# Shaping a Minibinder Against a Helix-Turn-Helix Protein

The target is a helix-turn-helix protein from Pseudomonadota, and the sequence used may be a single domain of it.

Target sequence: MEITWADRIKALEQRGWSLTEIGRAIGKSPQTVSDIKQGRTKEPGGMAAVQLHHLYATGAKPAGAAA

The starting design is a helical minibinder of 94 residues: SLVERIAREGSQELVDRFVDETAESYAGLLTQLFNSSKKPSRRSMRRLVSEIIPLVGQQVRKLSRRVREEIKRRIRRLLDRHVDRLVERHRAAQ

The site on the target includes a helical stretch carrying G46, M47, A49 and V50, followed by the more polar Q51, H53, H54 and T58. Nearby lie W5 and R8, also helical, and the loop residues E2, I3 and E43. The binder meets this surface with helices 2 and 3.

All structures are computed, and each effect comes from calculated interface scores rather than from experiment. Each mutant is made from the running best and compared with it, and its edits carry forward only if it is superior.

## The flanks of the nonpolar patch

S25V+E51L is inferior to the starting design by the score. On binder helix 2, S25 hydrogen-bonds to target H53, whereas valine, lacking a hydroxyl, only rests against it. On helix 3, position 51 touches target M47 before and after, and L48 gains contact with target V50. The lost hydrogen bond is a plausible cost.

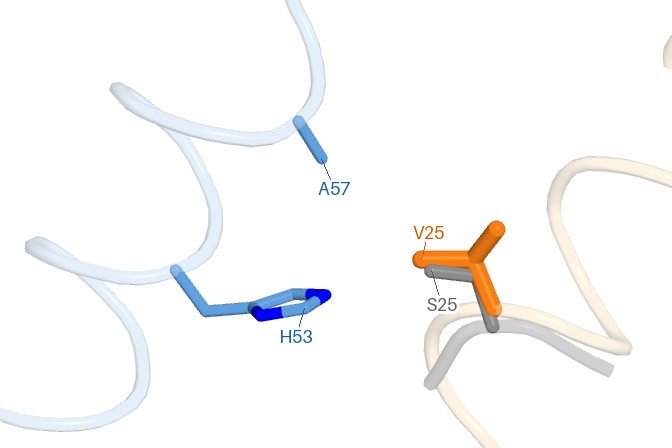
S25V near target H53 and A57, with the old side chain gray, the new one orange and target residues blue. Each close-up shows one of several predicted models, with close polar atoms joined by dashes; a bond that most other predictions lack is treated as absent in the text.

P40K+L48K has a large positive predicted effect and becomes the running best. Binder position 40 lies in a loop, with no steady target contact as either residue. On helix 3, L48 lay against target G46, which K48 only grazes, while binder Q32 gains a hydrogen bond to target E2. These modest shifts do not readily explain so large a gain, and neither lysine can be credited alone.

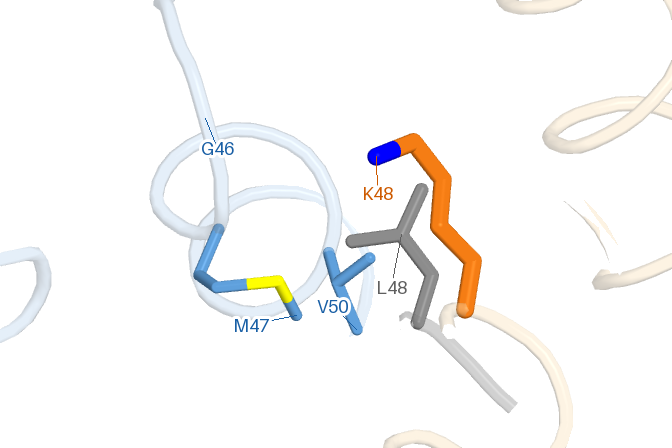
L48K beside target G46, M47 and V50.

## Helix 2 and the surface around target W5

L29Q+L33Y is far inferior by the score. Binder L29 normally nestles among target W5, V50 and H53, with L33 one turn along by target E43. The mutant cannot be placed reliably, so its contacts are unknown. A polar amide may suit the largely nonpolar pocket poorly, and tyrosine may be too bulky.

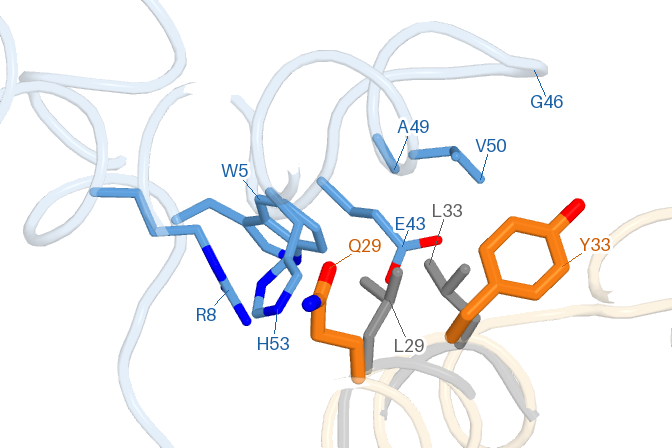
L29Q+L33Y laid onto the earlier design's pose, with target W5, E43, V50 and H53 among the residues drawn.

For Q32R+S36H, the predicted effect is strongly negative. Binder Q32 hydrogen-bonds to target E2, R8 and the backbone of I3 while lying against W5, and binder S36 bonds to target E43. No dependable pose emerges for the mutant. Glutamine both donates and accepts hydrogen bonds, so arginine, a donor that also brings positive charge toward target R8, is probably a poor substitute.

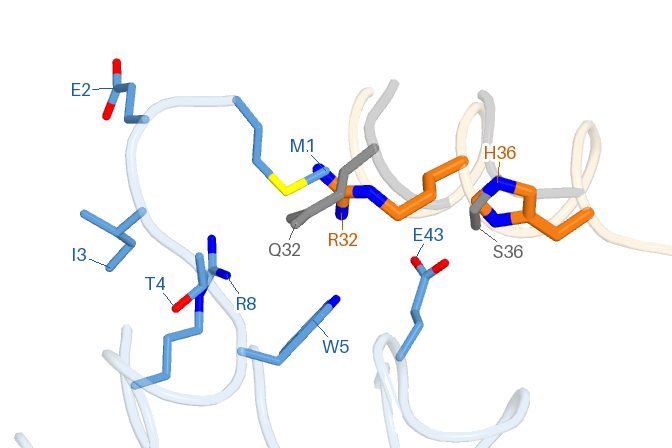
Q32R+S36H near target E2, I3, W5, R8 and E43.

By the score, L29I+E51Q is far inferior. Binder I29 retains target W5, V50 and H53 as neighbors, and Q51 still meets target M47. Binder L33 and K48 gain contact with target G46, but Q32 loses its packing against E2 and W5 and its bond to the I3 backbone. Isoleucine branches close to the main chain and may shift helix 2 enough to disturb this network.

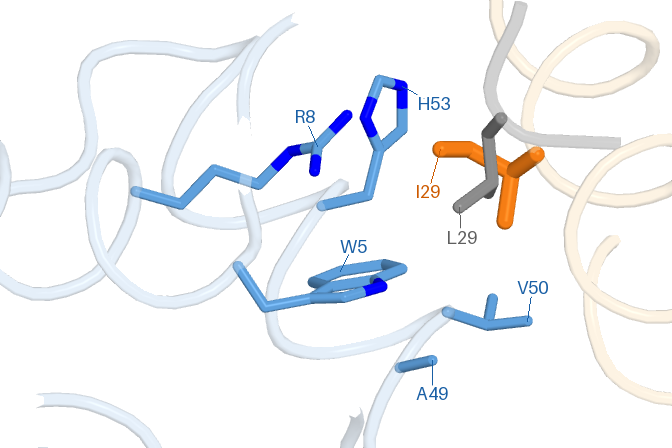
L29I among target W5, R8, A49, V50 and H53.

L29I+L55F also has a large negative predicted effect. Besides binder L29, it replaces L55, which sits against target V50, Q51 and H54, and the resulting pose is too uncertain to interpret. The shared L29I edit suggests that leucine's shape matters, although crowding by phenylalanine could contribute.

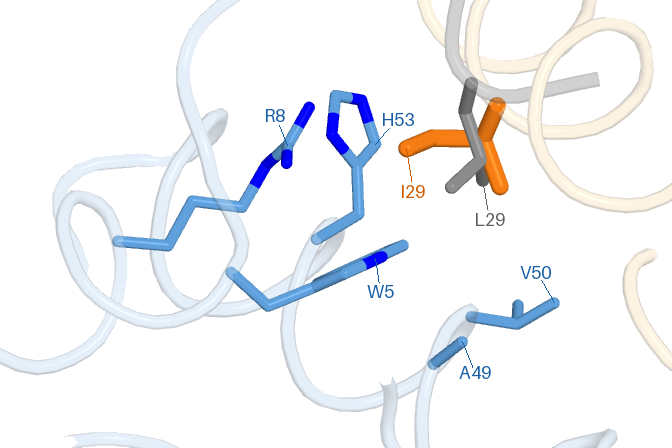
L29I with target W5, R8, A49, V50 and H53 around it.

## Helix 2 in the vicinity of target H53

A27K+G28K is superior by the score and becomes the running best. Neither binder position contacts the target steadily, before or after, so contacts do not explain the gain. Replacing a flexible glycine with lysine could stabilize helix 2, but that is an inference.

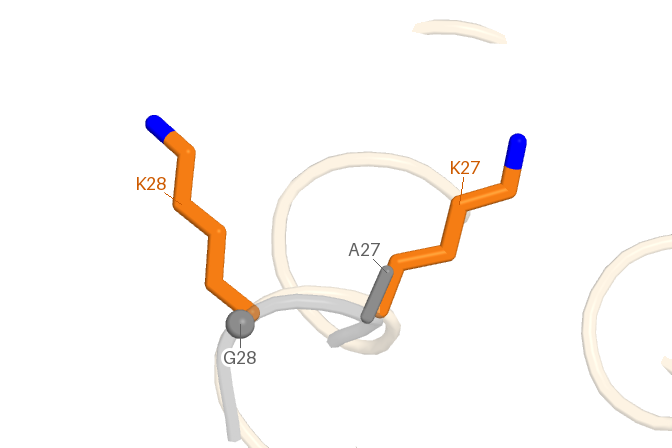
A27K+G28K, with no target residue close enough to draw.

Repeated on this background, S25V+E51L has a strongly negative predicted effect. Binder S25 bonds to target H53 through both side chain and backbone, while V25 merely brushes H53 and A57. Binder L51 preserves the contact with target M47, making the missing serine the likelier cause.

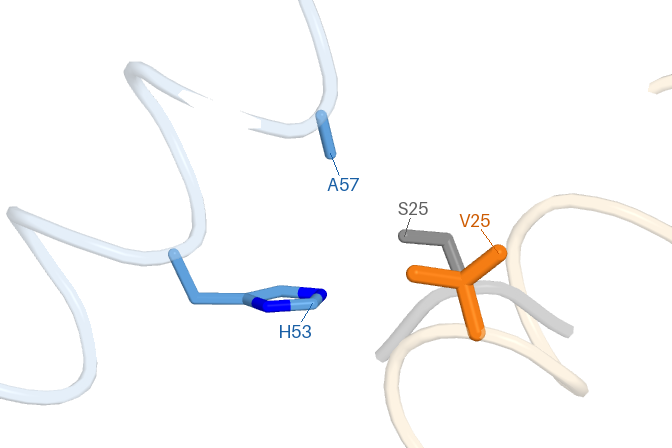
S25V opposite target H53 and A57.

T22K+S25V is far inferior by the score. Binder T22 has no steady target contact to lose, but S25V again removes the hydroxyl that bonds to target H53. With no trustworthy pose for the mutant, the new side chains' contacts cannot be read.

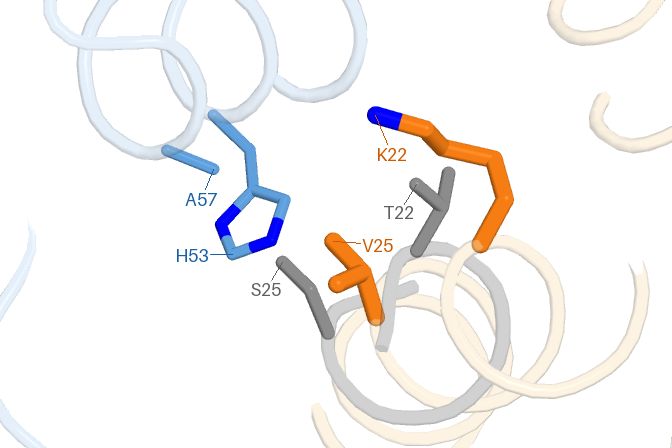
T22K+S25V with target H53 and A57.

## Helix 3 and the surface around target H54

The predicted effect of E51L+L55V is positive, and both edits join the running best. Binder L51 covers target G46 as well as M47. The smaller V55 keeps target V50 and H54 but gives up Q51. Elsewhere, binder Q59 settles against H54, Y26 loses its hydrogen bond to H54, and L33 leaves target W5.

Leucine plausibly suits the nonpolar patch better than charged glutamate, though its contribution is not isolated. Its presence in a superior mutant also points toward S25V as the liability in S25V+E51L.

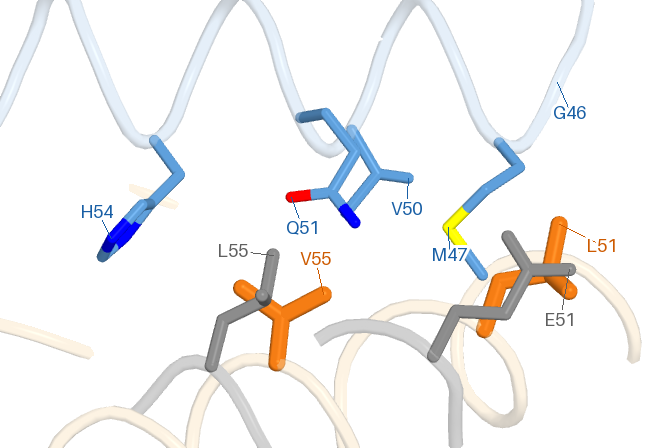
E51L+L55V facing target G46, M47, V50, Q51 and H54.

Y26F+P54K is about level by the score and is not carried forward. Binder Y26 touches target H53, while F26 also reaches V50 and H54. Binder K54 meets target M47, unlike the proline it replaces, and V55 gains the same partner. Binder Q59 switches from packing to hydrogen bonding with target H54. Added contacts evidently need not improve a design.

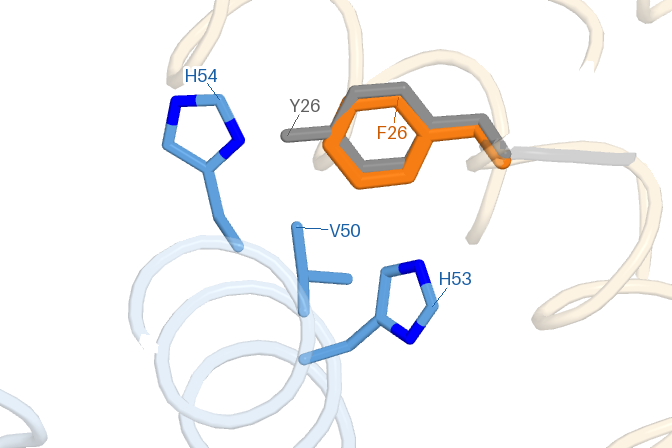
Y26F beside target V50, H53 and H54.

Q59E+V60T has a large negative predicted effect. Binder E59 rests against target H54 just as glutamine does, and position 60 has no steady target contact in either form. The contacts leave the result unexplained, although the new charge or threonine's weaker fit within the binder might matter.

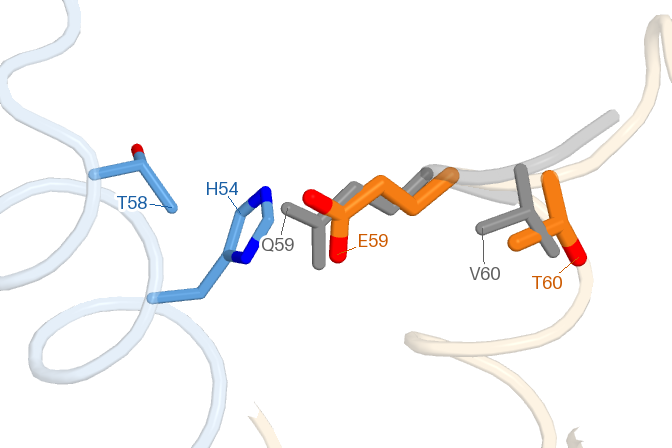
Q59E+V60T near target H54 and T58.

## The polar contacts and the periphery

S25Y+Q32W is far inferior by the score. Large aromatic groups replace binder S25, which bonds to target H53, and binder Q32, which bonds to target R8 and the I3 backbone. The mutant has no reliable placement, but the rings probably cannot reproduce these close polar interactions.

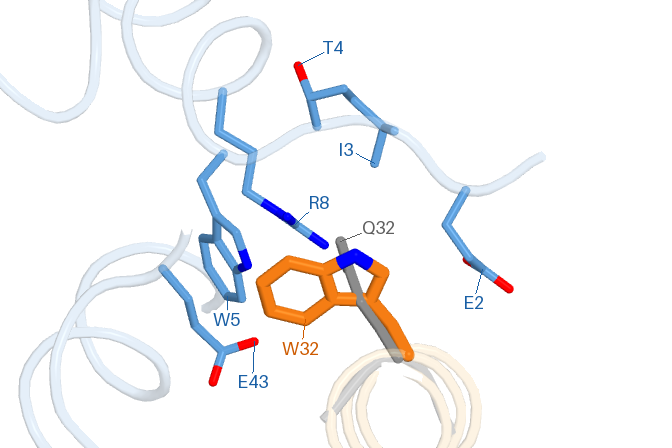
Q32W laid onto the earlier design's pose, near target E2, I3, W5 and R8.

With S25V+Q59E, the predicted effect is strongly negative. Binder V25 keeps the backbone bond to target H53 and touches A57, but the side-chain bond is gone. Binder E59 scarcely reaches target H54, and Y26 trades its contact with H53 for a hydrogen bond to H54. A looser hold on H53 would fit the other S25V mutants.

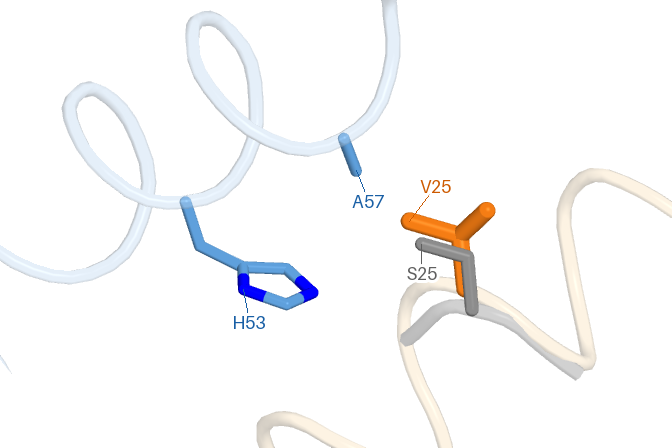
S25V alongside target H53 and A57.

V49I+R65P has an essentially neutral predicted effect, leaving the running best unchanged. These binder positions, on helices 3 and 4, lack steady target contacts before and after. Proline usually disrupts helices, so this result is weak evidence that the fold tolerates it.

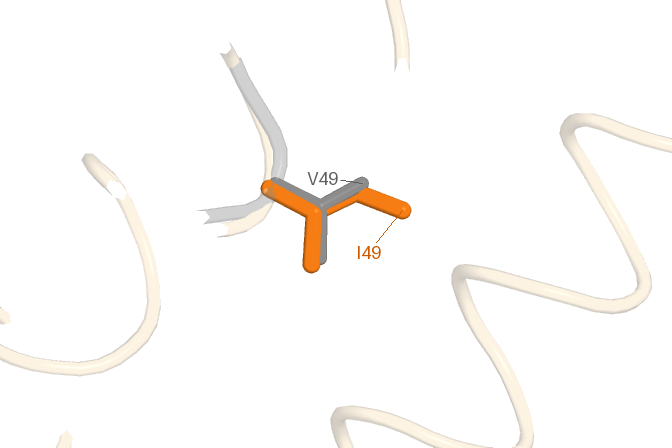
V49I, with no target residue near enough to show.

Y26F+Q59E is roughly equal by the score and is not retained. Binder F26 adds target H54 to its contact with H53, and E59 hydrogen-bonds to H54 where glutamine only leaned on it. Glutamate at 59 is therefore not always accompanied by a loss, perhaps because its effect depends on how it meets the histidine.

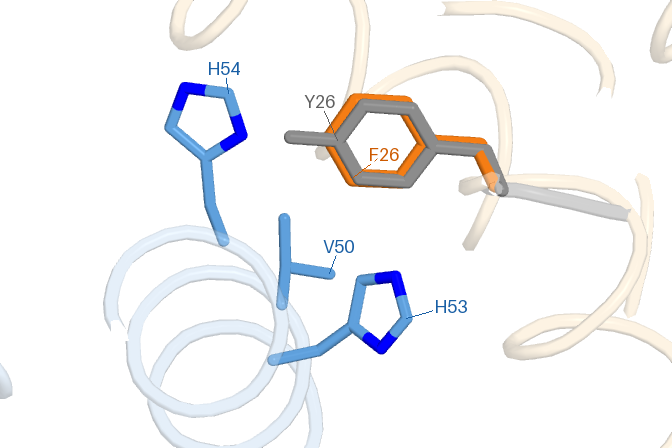
Y26F with target V50, H53 and H54.

T22K+R77S is far inferior by the score. Binder K22 skims target H54 and T58, where threonine made no steady contact, and Q59 gains a hydrogen bond to H54. Position 77, on helix 4, stays out of the interface. These contacts offer no clear reason for the loss.

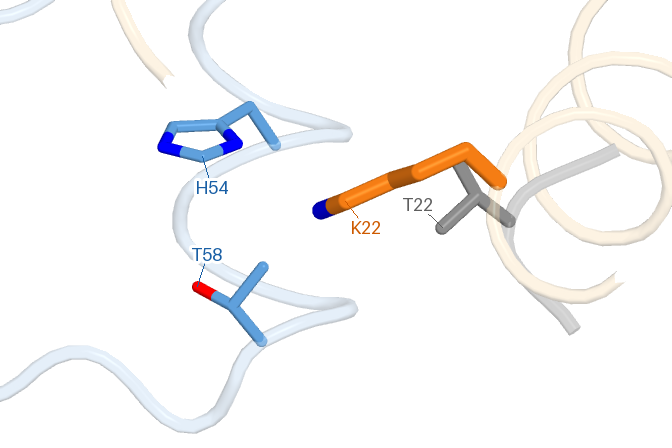
T22K near target H54 and T58.

## The interface as a whole

The overall best design carries A27K+G28K+P40K+L48K+E51L+L55V. It is far superior to the start by the score, and its interface is predicted with confidence.

Final sequence: SLVERIAREGSQELVDRFVDETAESYKKLLTQLFNSSKKKSRRSMRRKVSLIIPVVGQQVRKLSRRVREEIKRRIRRLLDRHVDRLVERHRAAQ

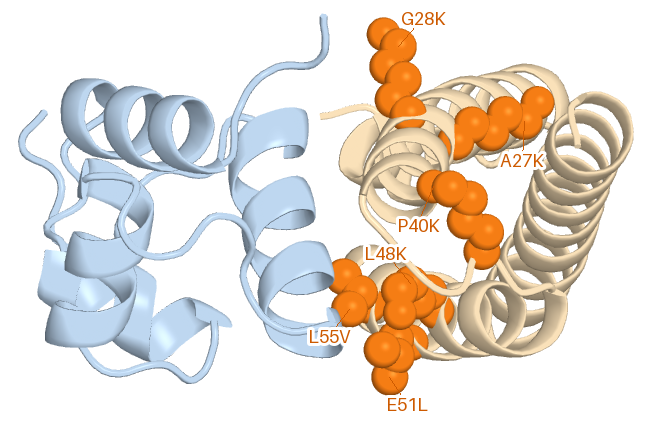
The final complex, with the target pale blue, the binder pale orange and side chains that differ from the start as orange spheres.

The predictions favor a nonpolar center flanked by well-placed polar groups. On binder helix 2, that means leucine at 29 against target W5, V50 and H53, serine at 25 bonding to H53, and glutamine at 32 bonding to R8 and the I3 backbone. Either tyrosine or phenylalanine appears acceptable at 26, while binder L33 and S36 meet target E43.

On helix 3, they favor aliphatic side chains, with L51 over target G46 and M47, I52 on V50, and V55 against V50 and H54. Binder Q59 also rests on H54. Lysines at 27, 28, 40 and 48 accompany gains while making little or no target contact.

The predictions argue against valine or tyrosine at binder position 25, glutamine or isoleucine at 29, and arginine or tryptophan at 32, and they suggest caution with T22K and Q59E. Because every edit was tested with a partner, each of these single-position preferences remains an inference.